# Designing a minibinder against 6-carboxy-5,6,7,8-tetrahydropterin synthase from Exiguobacterium

Target sequence: MKNAPFLAPTSVEAKQDGSLIYCKHRVQIVKEVTFDAAHHLFDYDGKCRALHGHTYKLQMGISGFLDNRGMTLDFGDLKAIFKEELEPYLDHRYLNESLPYMNTTAENMCYWIFEQLAKHLPDERDVRVEFVKLYETPTSYAEFRREWLVD

Starting binder: RSFRMDIDTLKEITPEEAKEILGDEIKNHTDDDKFYIYFKEIDGKMYMILKKKGKWYMAEGLDLDY

Predicted starting complex, target first:
């Protein structure tokens, strides 16, 4: 095989026994994505405002104990969860249609995203959502954190 | 980017016009029962392109935050 010396050596025994884990503590990772969406927000008088569009920035904070490869959760797997379970409701969508049971404020969307992530994370190594941060503008965001579930 | 649709500029466009503006992005959203939105910057001006019930629309965007 061409370039065999440049392939990482694979040790099945080392991976299976967890010797490559190194960190025995919980570690948080953060994945950031963007999506474009539009919505109407109802004002206090109940009138629809003109359609608003945003390029949102979303940060997803996930923690857990490490797997045999030394990862809390593979960043590719987290990206796949986003693309499969969240993106169809968010990206290029009219949010009033795709999220019909809320006023689509950054606060409500932030919590909804937290809930969907929590439902779809693997049930292993105490992997859990620690926070969601949703930027509606480059300087304005809403955040929901796991510790606030007990409030 | 955040912006508001300028309702006074809202107009219906043809699927051909939408394809000229969006290119292959138009193929990503084929469900005519869903309302899809796109943002496109043309010569420094933001536009919203909208697909609803199989029809296409375009409007100018008015910047909200910088």
């Amino acid at each position: 095989m061409k370039n065999a010396p440049f392939l990482a050596p694979t040790s099945v025994e080392a991976k299976q026994d967890g010797s490559l884990i190194y960190c025995k503590h919980r570690v948080q990772i953060v994945k950031e994505v963007t999506f474009d969406a539009a919505h109407h927000l109802f004002d206090y008088d109940g009138k629809c405002r003109a359609l608003h569009g945003h390029t949102y920035k979303l940060q997803m904070g996930i923690s857990g104990f490490l797997d045999n490869r030394g990862m809390t959760l593979d960043f590719g797997d987290l990206k796949a969860i986003f693309k499969e379970e969240l993106e169809p409701y968010l990206d290029h969508r009219y949010l009033n249609e795709s999220l019909p049971y809320m006023n689509t404020t950054a606060e409500n969307m932030c919590y909804w995203i937290f809930e969907q992530l929590a439902k779809h994370l693997p049930d292993e190594r105490d992997v859990r959502v620690e926070f969601v941060k949703l930027y509606e503008t480059p300087t304005s965001y809403a955040e929901f954190r796991r510790e606030w579930l007990v409030d | 980017r955040s912006f508001r649709m300028d309702i006074d500029t809202l107009k219906e466009i043809t699927p051909e016009e939408a394809k000229e503006i969006l290119g292959d992005e138009i193929k990503n959203h084929t469900d005519d029962d869903k309302f899809y939105i796109y943002f496109k910057e043309i010569d420094g001006k933001m536009y919203m392109i909208l697909k609803k019930k199989g029809k296409w629309y375009m409007a100018e965007g008015l910047d909200l935050d910088y």

All structures and binding outcomes here are computational predictions, and none comes from an assay.

## Design 1

Changing the binder's arginine 1 to histidine and phenylalanine 39 to arginine is predicted to weaken binding greatly. His1 keeps the first strand's backbone hydrogen bond with target Thr55. On the second strand, Arg39 trades the ring's packing against target Asp36, Gly53 and His54 for a hydrogen bond to Thr55, probably a poor exchange. The starting binder remains the reference.

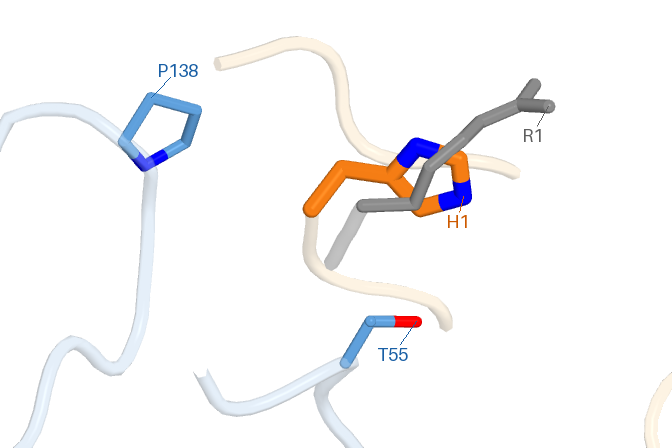
Arginine 1 to histidine near target Thr55 and Pro138, with the old side chain gray, the new one orange and target residues blue. Dashes in these pictures mark polar contacts in a single prediction; some don't hold up in repeat predictions, and the text doesn't count them.

## Design 2

With isoleucine 7 to glutamate, phenylalanine 35 to isoleucine and isoleucine 37 to valine, the binder is predicted to bind more tightly. Loop residue Ile35 loses a backbone bond with target Tyr94 but packs against both Tyr94 and Glu97. On the second strand, Val37 gives up target Asp36 while retaining Ala37, Ala38, His92 and Arg93. Glu7, in a loop, only grazes the target. Compact branched side chains may fit better here, though no substitution is tested alone. This becomes the reference.

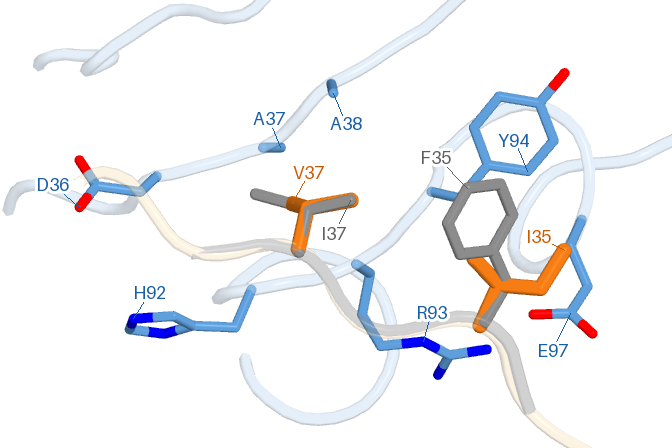
Isoleucine 37 to valine and phenylalanine 35 to isoleucine, with target Asp36 to Ala38, His92 to Tyr94 and Glu97.

## Design 3

Methionine 5 to phenylalanine, aspartate 33 to glutamine, alanine 59 to leucine and tyrosine 66 to asparagine together are predicted to boost binding. Phe5 preserves the first strand's backbone bond and packing with target Leu51, which Leu59 now brushes from the fourth strand. Binder Glu7 also settles against Leu51 and hydrogen-bonds to target His40. Loop residues 33 and 66 still contribute little or no contact. Better nonpolar cover of Leu51 may explain the gain, and all four substitutions enter the reference.

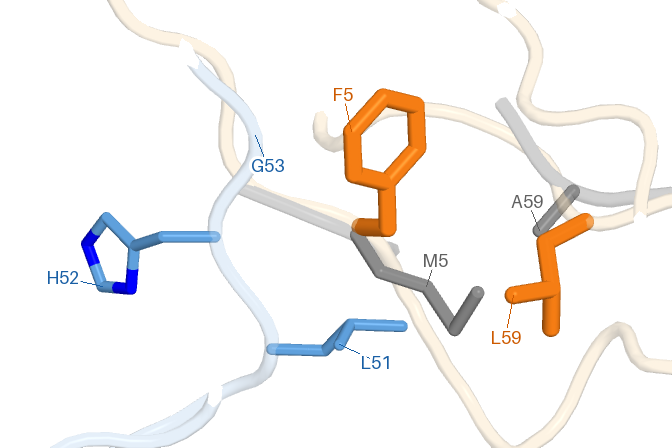
Methionine 5 to phenylalanine and alanine 59 to leucine beside target Leu51, His52 and Gly53.

## Design 4

Arginine 1 to aspartate, serine 2 to tyrosine, isoleucine 35 to lysine and methionine 48 to serine give what is expected to be a much weaker binder. Asp1 keeps its backbone bond, but Tyr2 swaps hydrogen bonds to target His54 and Glu136 for one to His52. Lys35 leaves target Tyr94 and Glu97 for a salt bridge with Asp91, and Ser48, on the third strand, loses touch with target Leu51. Any of these losses could matter, and the reference stands.

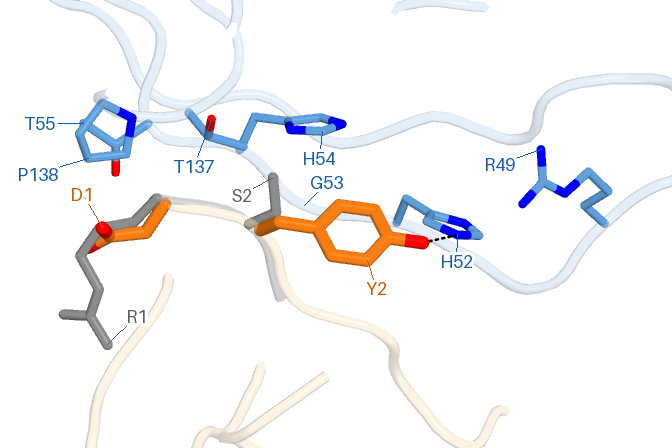
Arginine 1 to aspartate and serine 2 to tyrosine near target His52, His54 and Thr55.

## Design 5

Substituting lysine 11 to arginine and methionine 46 to isoleucine is predicted to strengthen binding. Neither the loop position 11 nor the third-strand position 46 has steady target contact before or after. Binder Phe5 gains packing against target His52, so the effect may be indirect, but the contacts do not settle it. This design is the new reference.

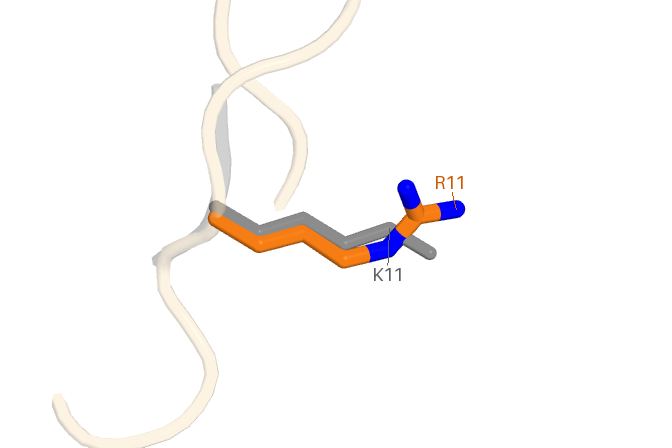
Lysine 11 to arginine, with no target residue close enough to draw.

## Design 6

Binding is predicted to diminish sharply with isoleucine 35 to asparagine, phenylalanine 39 to isoleucine and leucine 64 to glutamine. Polar Asn35 retains its backbone bonds but no longer packs against target Tyr94. Ile39 reaches only target Gly53, whereas the ring also covered Asp36, Ala37, Ala38 and His54. Loop residue 64 loses a faint contact with target His52. Lost packing is a plausible cause, and the reference is kept.

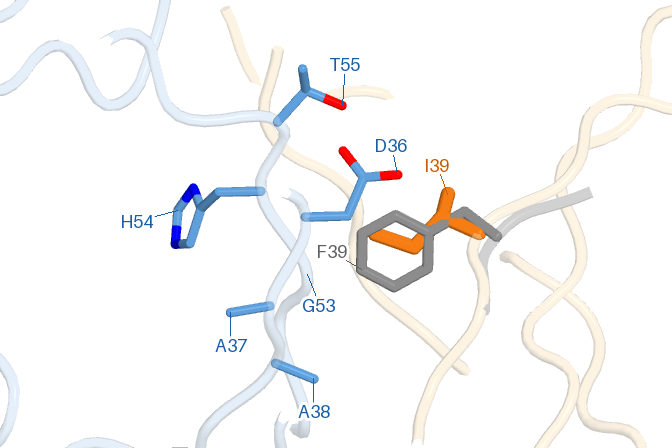
Phenylalanine 39 to isoleucine amid target Asp36 to Ala38 and Gly53 to Thr55.

## Design 7

A binder carrying phenylalanine 3 to threonine, glutamate 7 to asparagine and valine 37 to histidine is predicted to bind far more weakly. First-strand Thr3 keeps its backbone bond with target Gly53 but not the packing, and Asn7 lacks the bond to target His40. His37 adds hydrogen bonds to the target backbone at Ala38 and Arg93, yet binder Phe39 loses target Ala37 and Ala38, perhaps crowded out. None of this is carried forward.

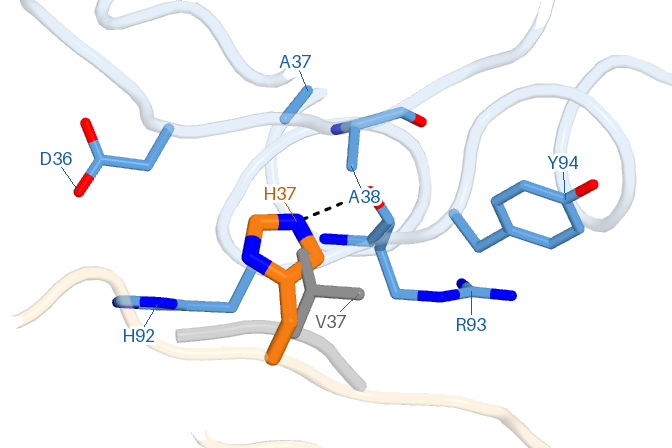
Valine 37 to histidine between target Asp36 to Ala38 and His92 to Tyr94.

## Design 8

Serine 2 to arginine, glutamine 33 to lysine and valine 37 to histidine are predicted to weaken binding greatly. Arg2 lies against target His54 without either of serine's hydrogen bonds, while Lys33, like glutamine, only skims target Glu97. With His37, binder Phe39 again loses both target alanines, supporting the idea that histidine is too bulky here. The reference is unchanged.

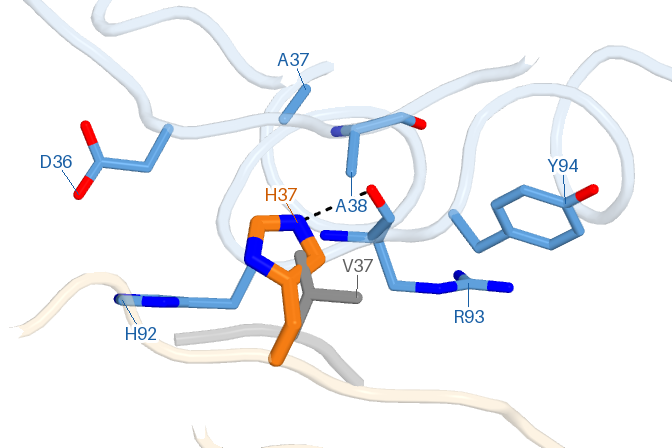
Valine 37 to histidine with target Ala37, Ala38, His92 and Arg93.

## Design 9

The pair arginine 1 to valine and lysine 34 to aspartate is predicted to diminish binding. Val1 keeps the backbone bond with target Thr55. Loop residue Asp34 turns a like-charge encounter with target Arg93 into a salt bridge, but sits near the negative Glu97. That repulsion, or packing lost by binder Phe3, Arg4 and His29, may outweigh the bridge. The reference stays.

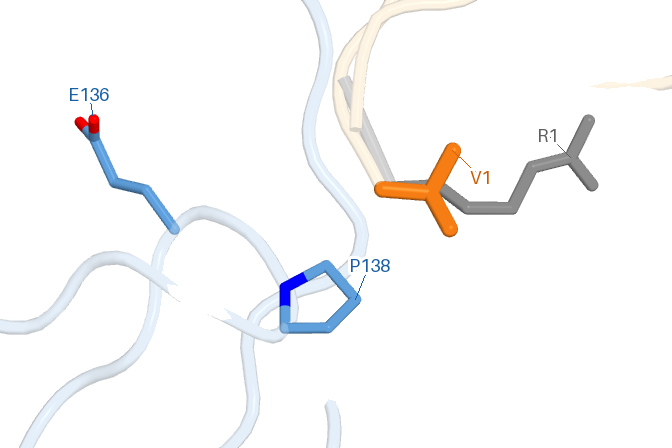
Arginine 1 to valine near target Glu136 and Pro138.

## Design 10

With arginine 1 to lysine, arginine 4 to glutamate and tyrosine 38 to valine, the design is expected to be a weaker binder. Lys1 preserves the backbone bond, and first-strand Glu4 adds a hydrogen bond to target His52. On the second strand, Val38 hardly reaches target His92, where tyrosine packed, and binder His29 loses that contact too. Uncovering His92 may be the cost, and the reference holds.

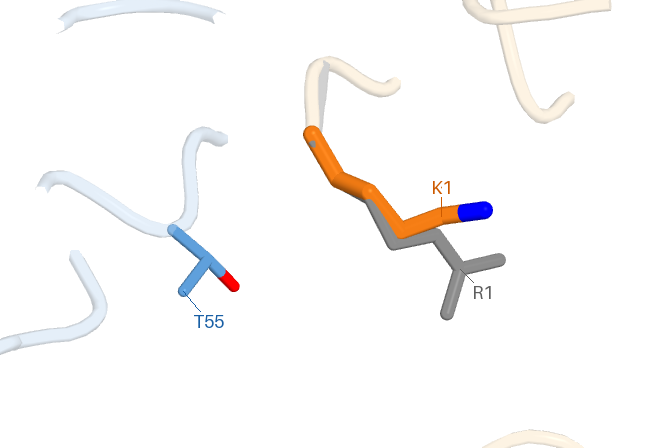
Arginine 1 to lysine beside target Thr55.

## Design 11

Phenylalanine 3 to asparagine combined with phenylalanine 39 to histidine is predicted to bind much more weakly. Asn3 keeps only its backbone bond with target Gly53. His39 hydrogen-bonds to the backbone of target Ala37 but stops packing against Ala37 and Ala38. Both phenylalanines lay against Gly53, whose lack of a side chain probably suits broad nonpolar rings. Both remain in the reference.

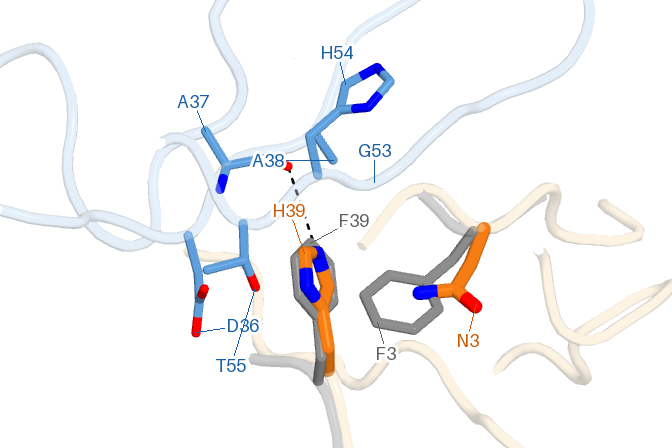
Phenylalanine 39 to histidine and phenylalanine 3 to asparagine around target Asp36 to Ala38 and Gly53 to Thr55.

## Design 12

Lysine 34 to asparagine with phenylalanine 39 to isoleucine is predicted to leave binding about the same. Neutral Asn34 replaces the like-charge encounter with a hydrogen bond to target Arg93, while Ile39 again touches only target Gly53. Either the two effects cancel, or isoleucine is tolerated and design 6 suffered mainly from its other substitutions. The reference is retained.

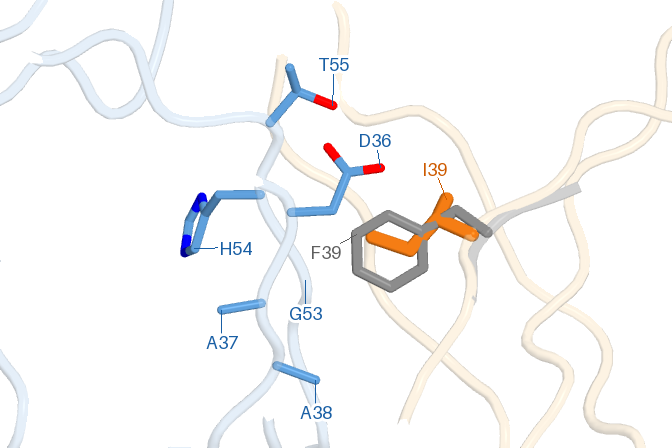
Phenylalanine 39 to isoleucine with target Asp36, Ala37, Ala38, Gly53 and His54.

## Design 13

Together, glutamate 7 to aspartate, lysine 34 to glutamate and phenylalanine 39 to tyrosine are predicted to diminish binding steeply. The shorter Asp7 misses target His40, and Glu34 only grazes target Arg93 and Glu97. Tyr39 hydrogen-bonds to the target backbone at Ala37 and His54 but packs against only Asp36 and Gly53. Polar bonds at 39 again seem not to repay the losses, and the reference stands.

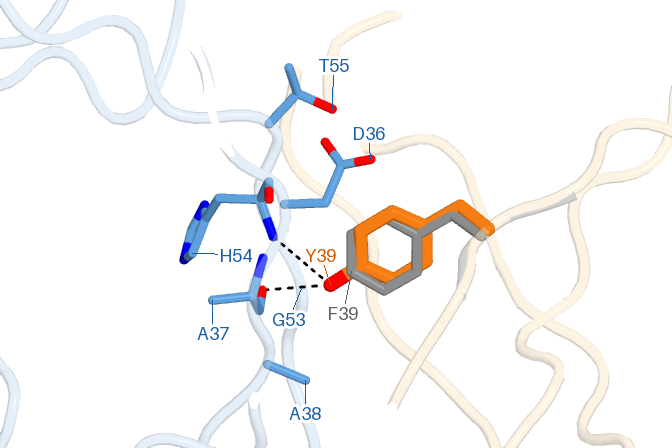
Phenylalanine 39 to tyrosine near target Asp36, Ala37, Gly53 and His54.

## Design 14

Changing glutamate 7 to proline and valine 37 to isoleucine is predicted to weaken binding. Pro7 cannot hydrogen-bond to target His40 and has little contact with Leu51. Ile37 matches valine's contacts, but binder Phe39 loses target Ala37, possibly because of the extra bulk. Neither substitution is kept.

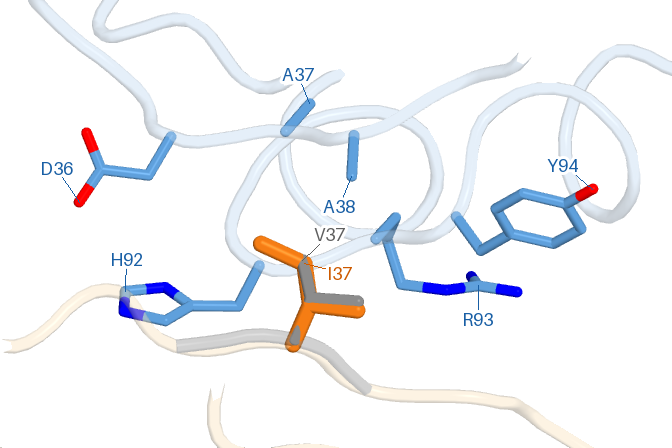
Valine 37 to isoleucine with target Ala37, Ala38, His92 and Arg93.

## Design 15

Lysine 34 to glutamate plus valine 37 to methionine is expected to make a weaker binder. Glu34 exchanges packing against target Arg93 for a salt bridge with it. Met37 keeps valine's contacts, but binder Phe39 loses target Ala37, as with every enlargement of Val37, and binder His29 leaves target His92. Crowding is again a possible cause, and the reference stays.

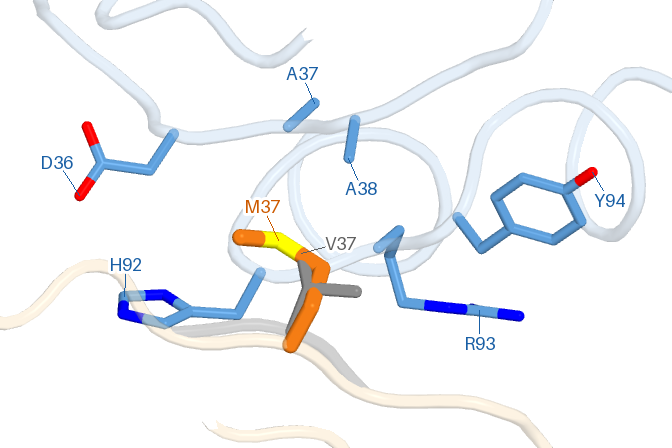
Valine 37 to methionine among target Ala37, Ala38, His92 and Arg93.

## Design 16

With isoleucine 35 to arginine, tyrosine 38 to phenylalanine and leucine 64 to asparagine, the binder is predicted to bind far more weakly. Arg35 abandons target Tyr94 and Glu97 for salt bridges with Glu87 and Asp91, close to the positive Lys83. Phe38 still packs against target His92, and Asn64 loses a faint touch on His52. As in design 4, a long positive side chain at 35 appears to pull the loop out of place. The reference is unchanged.

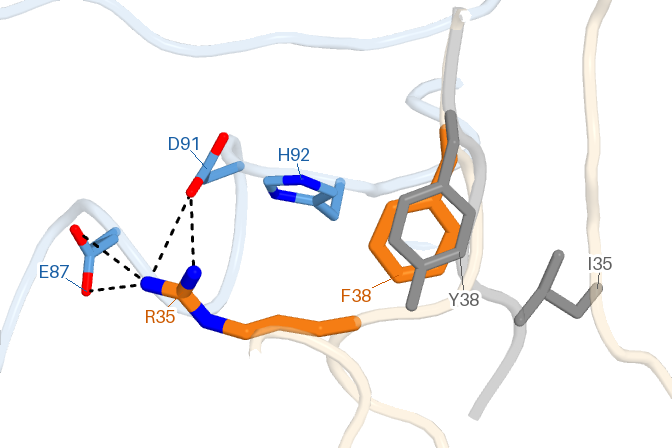
Isoleucine 35 to arginine and tyrosine 38 to phenylalanine near target Glu87, Asp91 and His92, with the old binder laid onto the new pose.

## The best design

Design 5, which accumulates the substitutions of designs 2, 3 and 5, is the best overall. It is predicted to bind much more tightly than the starting binder, with a confidently modelled interface.

Final binder: RSFRFDEDTLREITPEEAKEILGDEIKNHTDDQKIYVYFKEIDGKIYMILKKKGKWYMLEGLDLDN

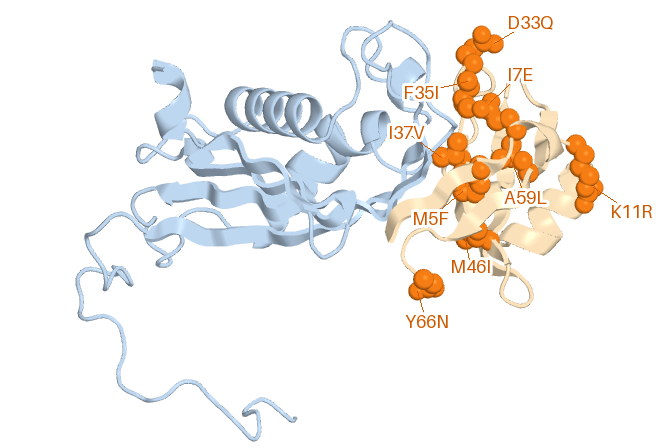
The final complex, with the target pale blue, the binder pale orange and side chains that differ from the start as orange spheres.

## What the target wants

The predictions favor two anchors, though grouped substitutions leave individual roles as inferences. The first is the binder's opening strand, backbone-paired with target Leu51, Gly53 and Thr55. Here they favor a small hydrogen-bonding Ser2, nonpolar rings at 3 and 5, Met48 against Leu51, and Glu7, which is long enough to reach target His40.

The second is binder residues 35 to 39. The favored pattern is nonpolar Ile35 against target Tyr94, compact Val37 backbone-bonded to target His92, and a ring at 38 covering that histidine. Phe39 spans target Asp36 to Ala38, Gly53 and His54, though isoleucine there is tolerated alongside Asn34.

The predictions disfavor polar or charged side chains at 3, 35 and 39, bulk at 2 and 37, and acids at 34. New hydrogen bonds and salt bridges do not appear to make up for lost packing.